# Substitutions in a Nanobody Modelled Against DinB

The nanobody covers a largely helical surface of the damage-inducible protein DinB from Acidobacteriota, where charged and polar side chains lie among hydrophobic ones. All structures and outcomes described here come from computation, and none from experiment.

Target sequence: MAVTPEALRTHLDYTVWASRRLVNAASSLPAEELTRDFRSADHSILGTLVHVYAADRVWFGRIHGNPPARFIDPENDMRLEVLQNNWPALYKCWQEWASGLSEDSIGSKISYKDLKGNPYETPLWQIVLHVVNHGTHHRGQVSGFLRALGHTPPPVDLIAYYREISHATHK

Starting nanobody: QVQLQESGGGLVQAGGSLRLSCAASGSFSSYFAIGWYRQAPGKQREFVAISTSEQSFLAGSVKGRFTISRDNAKNTVYLQMNSLEPEDTAVYYCNVIKKSEEYWGQGTQVTVSA

A model of the two together, with the target as the first chain:
């Protein structure tokens, strides 16, 4: 196997750590900055972070054979409160599930449909890596938006995470 | 602050059923996740189930025997435990996740006799 269950768990912990840091930064913004339109696909810092949350939610549903009916509920999902409460809850589900991963389970294929209804089969380990990488892609956009607003974004690089947990274990 | 009250524990024979309740009060929203954990004597606390606003997830050891459900009008989550086995004997705790912090109830004892 090209990847181990332990590596997948660690990268899930990383994506949780990185997302939380950016939600914390976003929570300090004035409302007009949080929702400022940068003319990107998801428009704002809020929209981009909600998109990552929504994608994490969809992938968890696909893995368990219970995908949500829609990607985003615009009336209920487009709120900082969702990022502060529902996203950590979803990440807890991901982490508790990941604690049971094995060499056999990560190679198993997951059957799902995309948003257009096209069927796919994808090995579980590839789905987990995609979830982390998708988050990293959009977190890069959010960091850029924060800098464009004149704020210094928090460090969210993977290597920064590895350095932080290495320092903690030497104490 | 969230306050949690568990109920529904007790003694039951193997093969029986119990329903646990966790009522949340105080500063509570339908967005909060409510979970169930258990701790048997001499063992570490282990995950049983969690209900978020839109999804639920159960541990593999209880899948097919337990179900989790939610009544948002009452701010209450239920754990239906069927086909109970002596190995299910534990103190069952509910928790709530709010802003990445966990809040815990006092626990309710479930005892399954052979």
């Amino acid at each position: 196997m090209a990847v181990t269950p332990e590596a997948l768990r660690t990268h899930l912990d990383y994506t949780v750590w990185a997302s939380r840091r950016l939600v914390n930064a976003a929570s300090s913004l004035p409302a007009e900055e949080l929702t400022r339109d940068f003319r990107s696909a998801d428009h704002s810092i809020l929209g981009t972070l909600v998109h990552v949350y929504a994608a994490d939610r969809v992938w968890f549903g696909r893995i368990h054979g219970n995908p949500p009916a829609r990607f985003i509920d615009p009336e209920n999902d487009m709120r900082l409160e969702v990022l502060q409460n529902n996203w950590p809850a979803l990440y807890k589900c991901w982490q508790e599930w990941a604690s049971g991963l094995s060499e056999d389970s990560i190679g198993s294929k997951i059957s799902y449909k995309d948003l257009k209804g096209n069927p796919y089969e994808t090995p579980l380990w590839q789905i987990v890596l995609h979830v982390v990488n998708h988050g990293t892609h959009h977190r890069g956009q959010v960091s850029g938006f924060l800098r464009a607003l004149g704020h210094t974004p928090p460090p969210v690089d993977l290597i920064a995470y590895y350095r932080e947990i290495s320092h903690a274990t030497h104490k | 602050q969230v306050q949690l009250q568990e109920s529904g524990g007790g003694l039951v024979q193997a093969g029986g059923s119990l329903r646990l309740s966790c009522a949340a009060s105080g500063s509570f929203s339908s967005y909060f996740a409510i979970g169930w954990y258990r701790q048997a004597p001499g063992k570490q606390r282990e995950f049983v189930a969690i209900s978020t606003s839109e999804q639920s997830f159960l541990a593999g050891s209880v899948k097919g025997r337990f179900t989790i459900s939610r009544d948002n009008a009452k701010n209450t989550v239920y754990l239906q435990m069927n086909s109970l086995e002596p190995e299910d004997t534990a103190v069952y705790y509910c928790n709530v996740i709010k802003k990445s912090e966990e809040y815990w109830g006092q626990g309710t004892q479930v005892t399954v006799s052979a």

Numbering is sequential along each chain and follows no antibody scheme. Each trial alters the nanobody and is compared with the template, the best design so far.

## 1. Tyr31Leu + Gln55Phe

This pair is predicted to strengthen binding and becomes the template. In CDR1, Leu31 rests against target Glu81, whereas tyrosine lay on Asn86. In CDR2, Gln55 only grazed the surface, but Phe55 packs against target Leu90 and Cys93. Covering that hydrophobic patch plausibly helps, although neither substitution is tested alone.

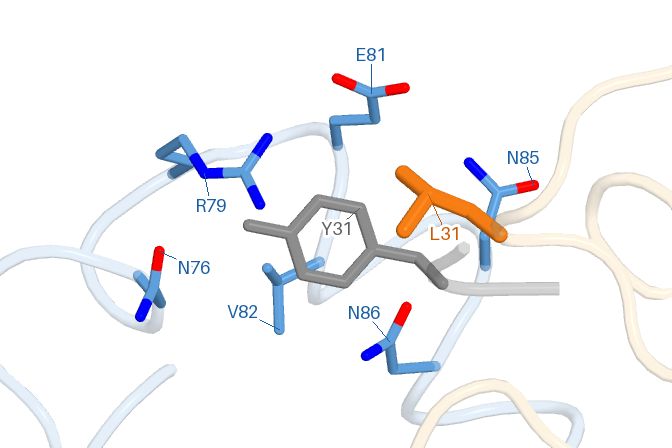
Tyr31Leu near target Glu81 and Asn86, with the old side chain gray, the new one orange and target residues blue. Only one of the repeated predictions is pictured each time, with dashes for its possible hydrogen bonds; the description keeps to bonds found in a majority of the models.

## 2. Glu54Gln + Phe57Tyr

Predicted binding is improved, and both CDR2 substitutions are kept. Glu54 formed a salt bridge with target Arg57 but sat near the negative Asp77. Neutral Gln54 hydrogen-bonds to both, and to target Tyr53 and Asn86, suggesting that an amide suits this mixed-charge site. Tyr57 retains the ring's contacts with target Phe60 and Cys93, exchanging His64 and Trp97 for Glu96.

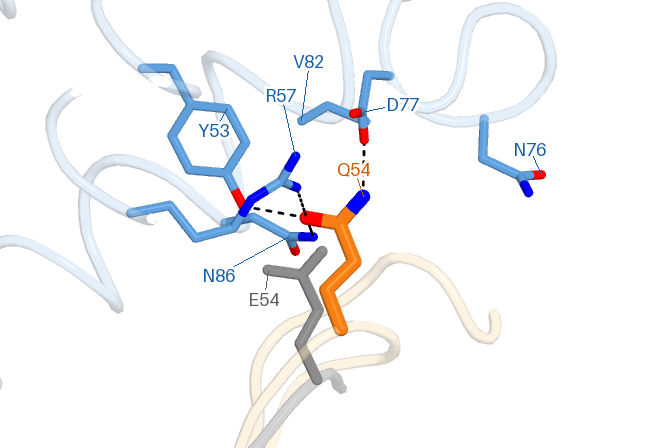
Glu54Gln among target Tyr53, Arg57, Asp77 and Asn86.

## 3. Ile50Phe + Phe55Arg

The calculation strongly disfavors this variant. In CDR2, Phe50 keeps isoleucine's contact with target Ala89 and adds Lys92. Arg55, however, leaves target Ala89 and Leu90 for Arg57, Pro68 and the Asn66 backbone. Losing the ring from the hydrophobic patch is a likely cost.

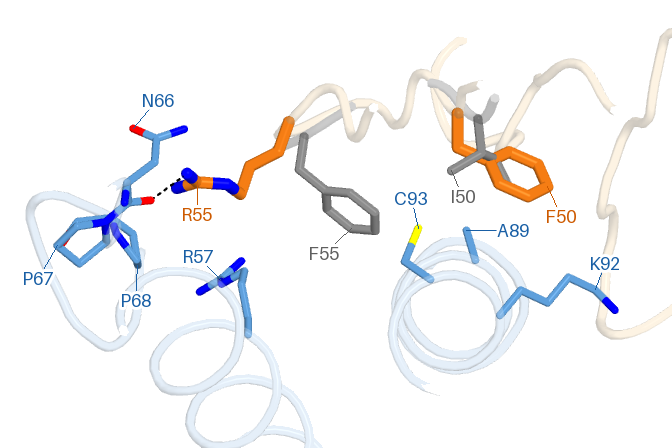
Phe55Arg and Ile50Phe with target Arg57, Asn66, Pro68, Ala89 and Lys92.

## 4. Leu31Asn + Phe32Asp + Ser53Asn

The variant is superior by the score and replaces the template. Asn31 preserves leucine's packing on target Glu81 and backbone hydrogen bond to Asn85, while adding a hydrogen bond to Glu81. In CDR2, Asn53 hydrogen-bonds to target Asn86, which serine scarcely reached. These bonds may outweigh the repulsion between target Glu81 and Asp32, which replaces a CDR1 ring that made little contact.

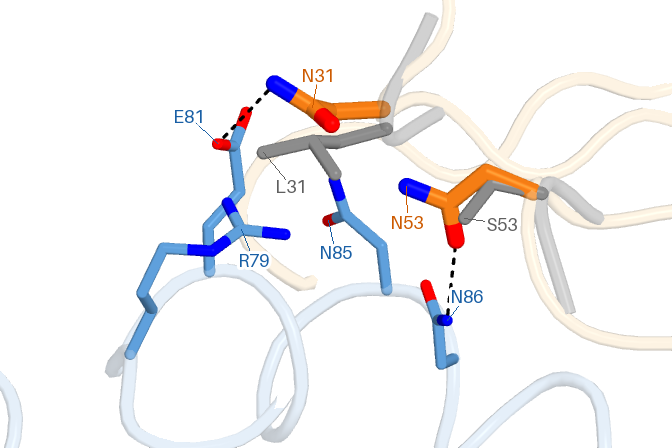
Leu31Asn and Ser53Asn beside target Glu81, Asn85 and Asn86.

## 5. Ile50Gly + Tyr57Val

Predicted binding is sharply reduced, and the variant cannot be placed reliably on the target. Ile50 had covered target Ala89 and Lys92, and Tyr57 had covered Phe60, His64 and Cys93. Shrinking both probably removes too much packing surface.

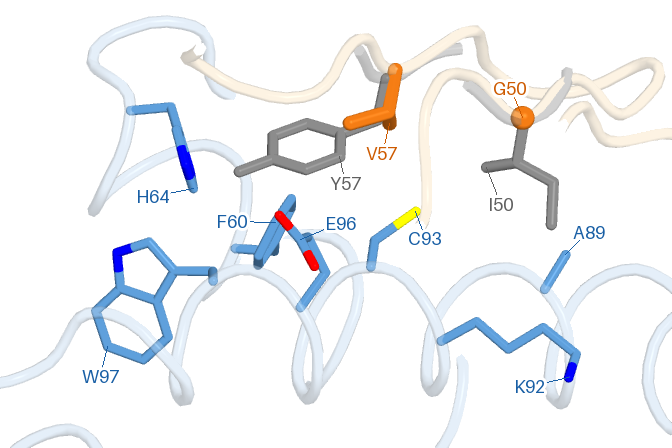
Tyr57Val and Ile50Gly laid onto the earlier pose, near target Phe60, His64, Ala89, Lys92 and Cys93.

## 6. Asn31Ala + Thr52Ile + Ile97Phe

This combination is predicted to bind far worse. The nanobody shifts, and Ala31 lacks asparagine's hydrogen bonds. In CDR2, Ile52 extends beyond target Asn86 to Tyr53, Arg57 and Leu90, while its neighbours Asn53 and Gln54 lose hydrogen bonds. In CDR3, Phe97 trades target Lys92 for Asn85. The added bulk may disturb the polar network.

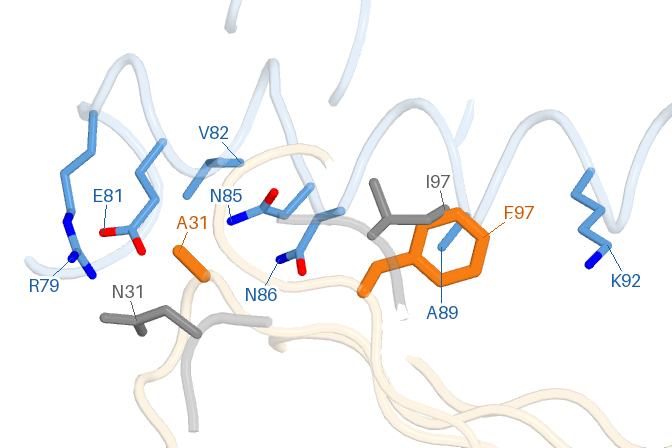
Ile97Phe and Asn31Ala with target Glu81, Asn85, Ala89 and Lys92.

## 7. Phe55Met + Glu102Pro

The pair is markedly inferior by the score. Met55 touches target Phe60 instead of Ala89 and Leu90, so a flexible hydrophobic chain does not reproduce the ring's fit here. In CDR3, Pro102 forfeits glutamate's salt bridge with target Lys92. Either loss could be responsible.

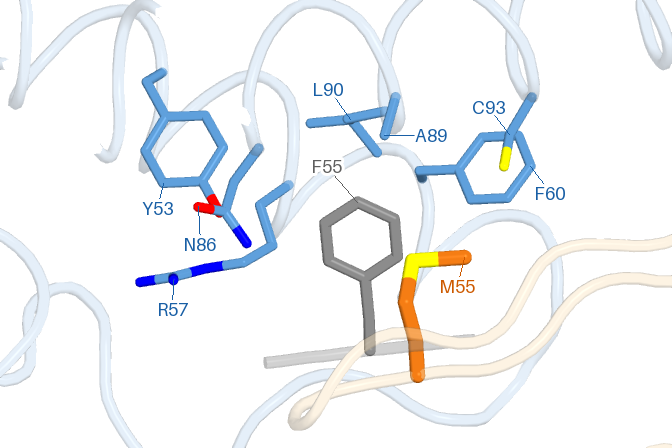
Phe55Met near target Phe60, Ala89 and Leu90.

## 8. Asn31Leu + Ile97Glu + Lys98Ser

These substitutions are predicted to weaken binding greatly. Leu31 loses asparagine's hydrogen bonds, while CDR3 position 98 remains marginal to the interface. Glu97 forms salt bridges with target Arg20 and Lys92 but gives up isoleucine's packing on Pro88, Ala89 and Lys92. The new charge pairs apparently cannot repay these losses.

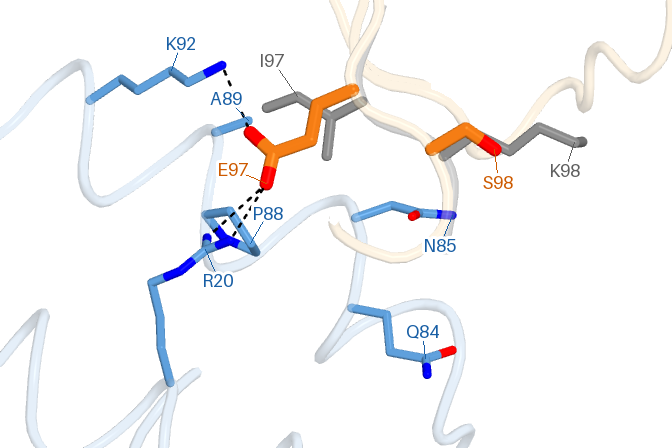
Ile97Glu and Lys98Ser near target Arg20, Asn85, Pro88, Ala89 and Lys92.

## 9. Tyr57Phe + Lys99Gly

The variant is heavily disfavored by the calculation. The nanobody moves, and Phe57 leaves target His64 and Cys93 for Arg57, Gly61 and Pro68, still touching Phe60. Gly99 loses lysine's backbone hydrogen bond to target Asn85. Since earlier templates accommodated Phe57, added flexibility in CDR3 is a reasonable suspect.

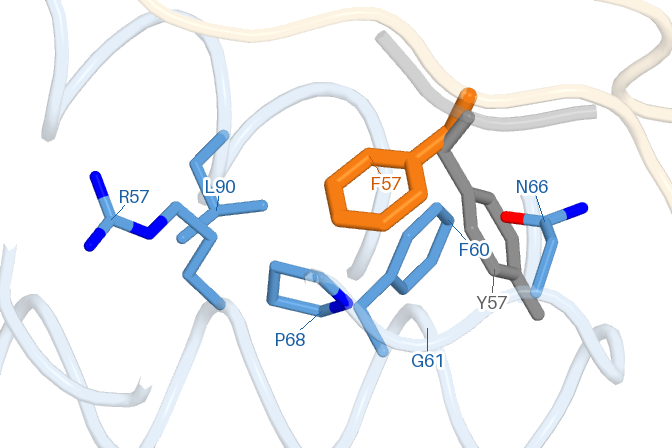
Tyr57Phe, with the old binder laid onto the new pose, near target Arg57, Phe60, Gly61 and Pro68.

## 10. Phe55Gln + Ser100Leu

Predicted binding is greatly reduced. In CDR3, Leu100 keeps serine's backbone hydrogen bonds to target Arg20 and Gln84 and adds packing that extends to Val23 and Asn24. Gln55, however, abandons target Ala89 and Leu90, and the nanobody's Asn31 loses Glu81. The ring's removal again seems costly and may mask any benefit from leucine.

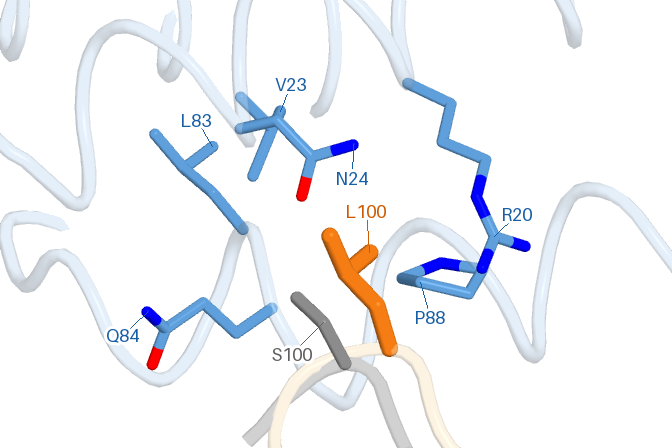
Ser100Leu against target Arg20, Val23, Asn24 and Gln84.

## 11. Asn31Ile + Tyr57Phe + Ser100Gly

This design is predicted to bind much worse. In a shifted pose, Ile31 makes no lasting contact, and Gly100 loses the backbone bonds to target Arg20 and Gln84. Phe57 keeps target His64 but exchanges Phe60 and Cys93 for Glu96 and Trp97. The simultaneous release of CDR1 and CDR3 contacts may explain the decline.

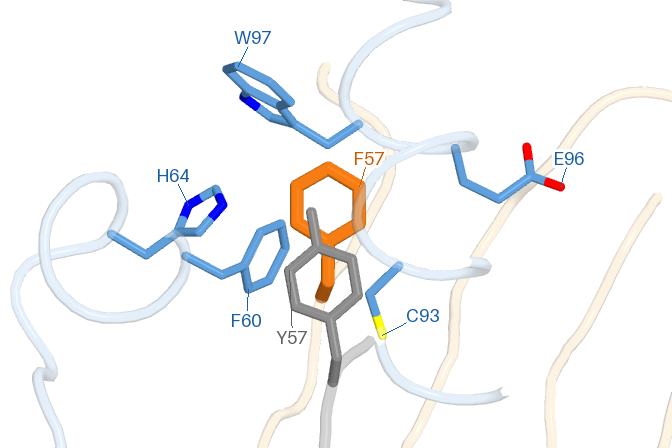
Tyr57Phe among target Phe60, His64, Cys93, Glu96 and Trp97.

## 12. Asn31Asp + Tyr57His

Predicted binding is essentially unchanged, so the template stays. Asp31 retains the backbone bond to target Asn85 and gains a salt bridge with Arg79, perhaps offset by facing Glu81 with a like charge. His57 still packs on target Phe60 and Cys93, though not His64, suggesting that a smaller ring can serve.

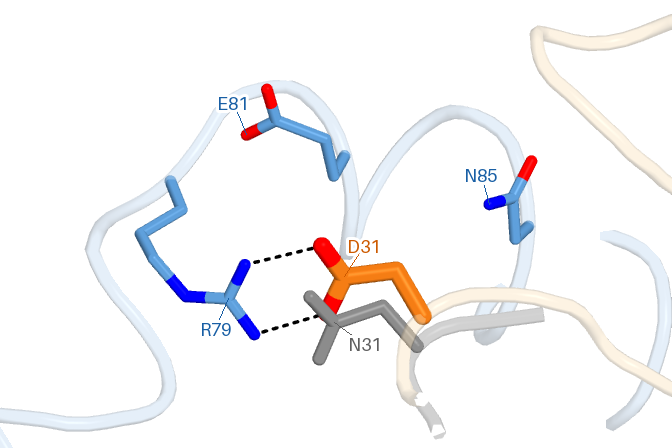
Asn31Asp with target Arg79, Glu81 and Asn85.

## 13. Asn31Phe + Ser100Gly

The pair is far inferior by the score. The pose changes, Phe31 finds no stable partner, and Gly100 again loses the bonds to target Arg20 and Gln84. This resembles trial 11 with Tyr57 intact, suggesting that substitutions at 31 and 100 suffice to disturb the interface.

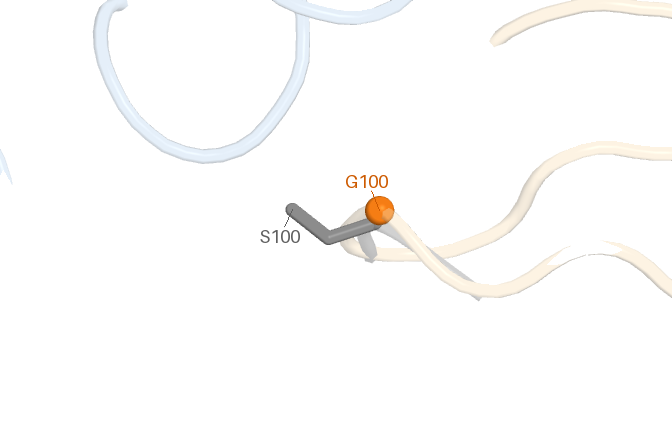
Ser100Gly, with the old binder laid onto the new pose and no target residue close enough to draw.

## 14. Ala33Val + Thr52Pro + Ile97Glu

The calculation disfavors this set by a wide margin and yields no dependable pose. In the template, CDR1 Ala33 hardly meets the target, Thr52 lies against target Asn86, and Ile97 covers Pro88, Ala89 and Lys92. Proline may distort CDR2 and glutamate may spoil hydrophobic packing, but no modelled contacts confirm this.

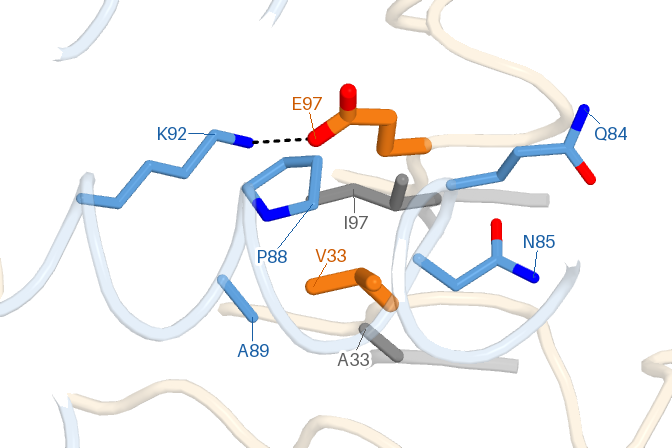
Ile97Glu and Ala33Val near target Asn85, Pro88, Ala89 and Lys92.

## 15. Asn31His + Ala59Arg

The variant is predicted to bind about as well as the template, which is retained. His31 packs on target Arg79 and Glu81 and keeps the backbone bond to Asn85, but loses the hydrogen bond to Glu81. In CDR2, Arg59 forms a salt bridge with target Glu96, which alanine only brushed, while Gln54 loses its bond to target Arg57. Gains and losses may cancel.

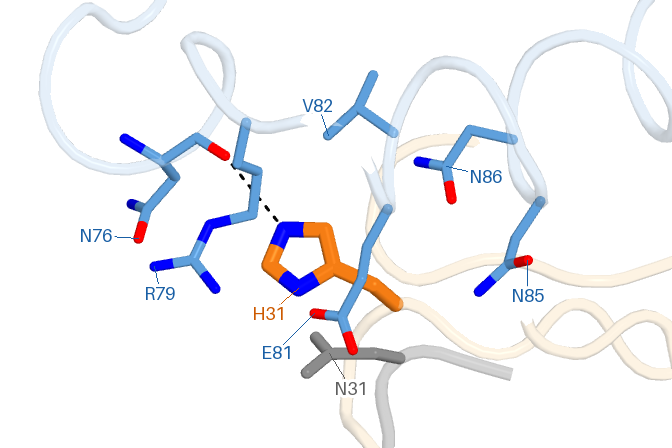
Asn31His near target Arg79, Glu81 and Asn85.

## The resulting design and the preferences of DinB

The best design comes from trial 4, carries the substitutions of trials 1, 2 and 4, and is predicted to bind far better than the starting nanobody, with a confidently modelled interface.

Final nanobody: QVQLQESGGGLVQAGGSLRLSCAASGSFSSNDAIGWYRQAPGKQREFVAISTNQFSYLAGSVKGRFTISRDNAKNTVYLQMNSLEPEDTAVYYCNVIKKSEEYWGQGTQVTVSA

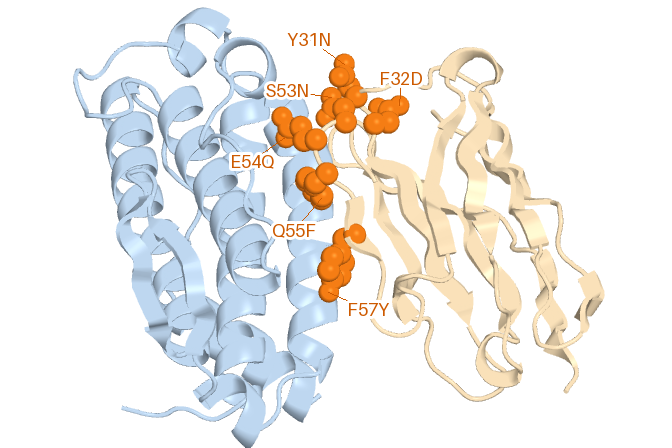
The final complex, with the target pale blue, the binder pale orange and side chains that differ from the start as orange spheres.

Because substitutions always come in groups, preferences at single positions are inferences. The predictions favor a hydrophobic centre, with Phe55 over target Ala89 and Leu90, Ile50 and Ile97 around target Ala89 and Lys92, and a ring such as tyrosine or histidine at 57 against target Phe60 and Cys93.

Around it, they favor polar side chains: Gln54 between target Arg57 and Asp77, Asn53 at target Asn86, and Asn31 at target Glu81, where aspartate and histidine also appear tolerated. CDR3 contributes backbone hydrogen bonds from Lys99 and Ser100 and a salt bridge from Glu102 to target Lys92.

The calculation disfavors the variants that replace Phe55, Ile50, Thr52 or Ile97, return position 31 to a hydrophobic residue, or put glycine or proline into CDR3. New salt bridges bring no net predicted gain in these trials and do not appear to justify sacrificing central packing.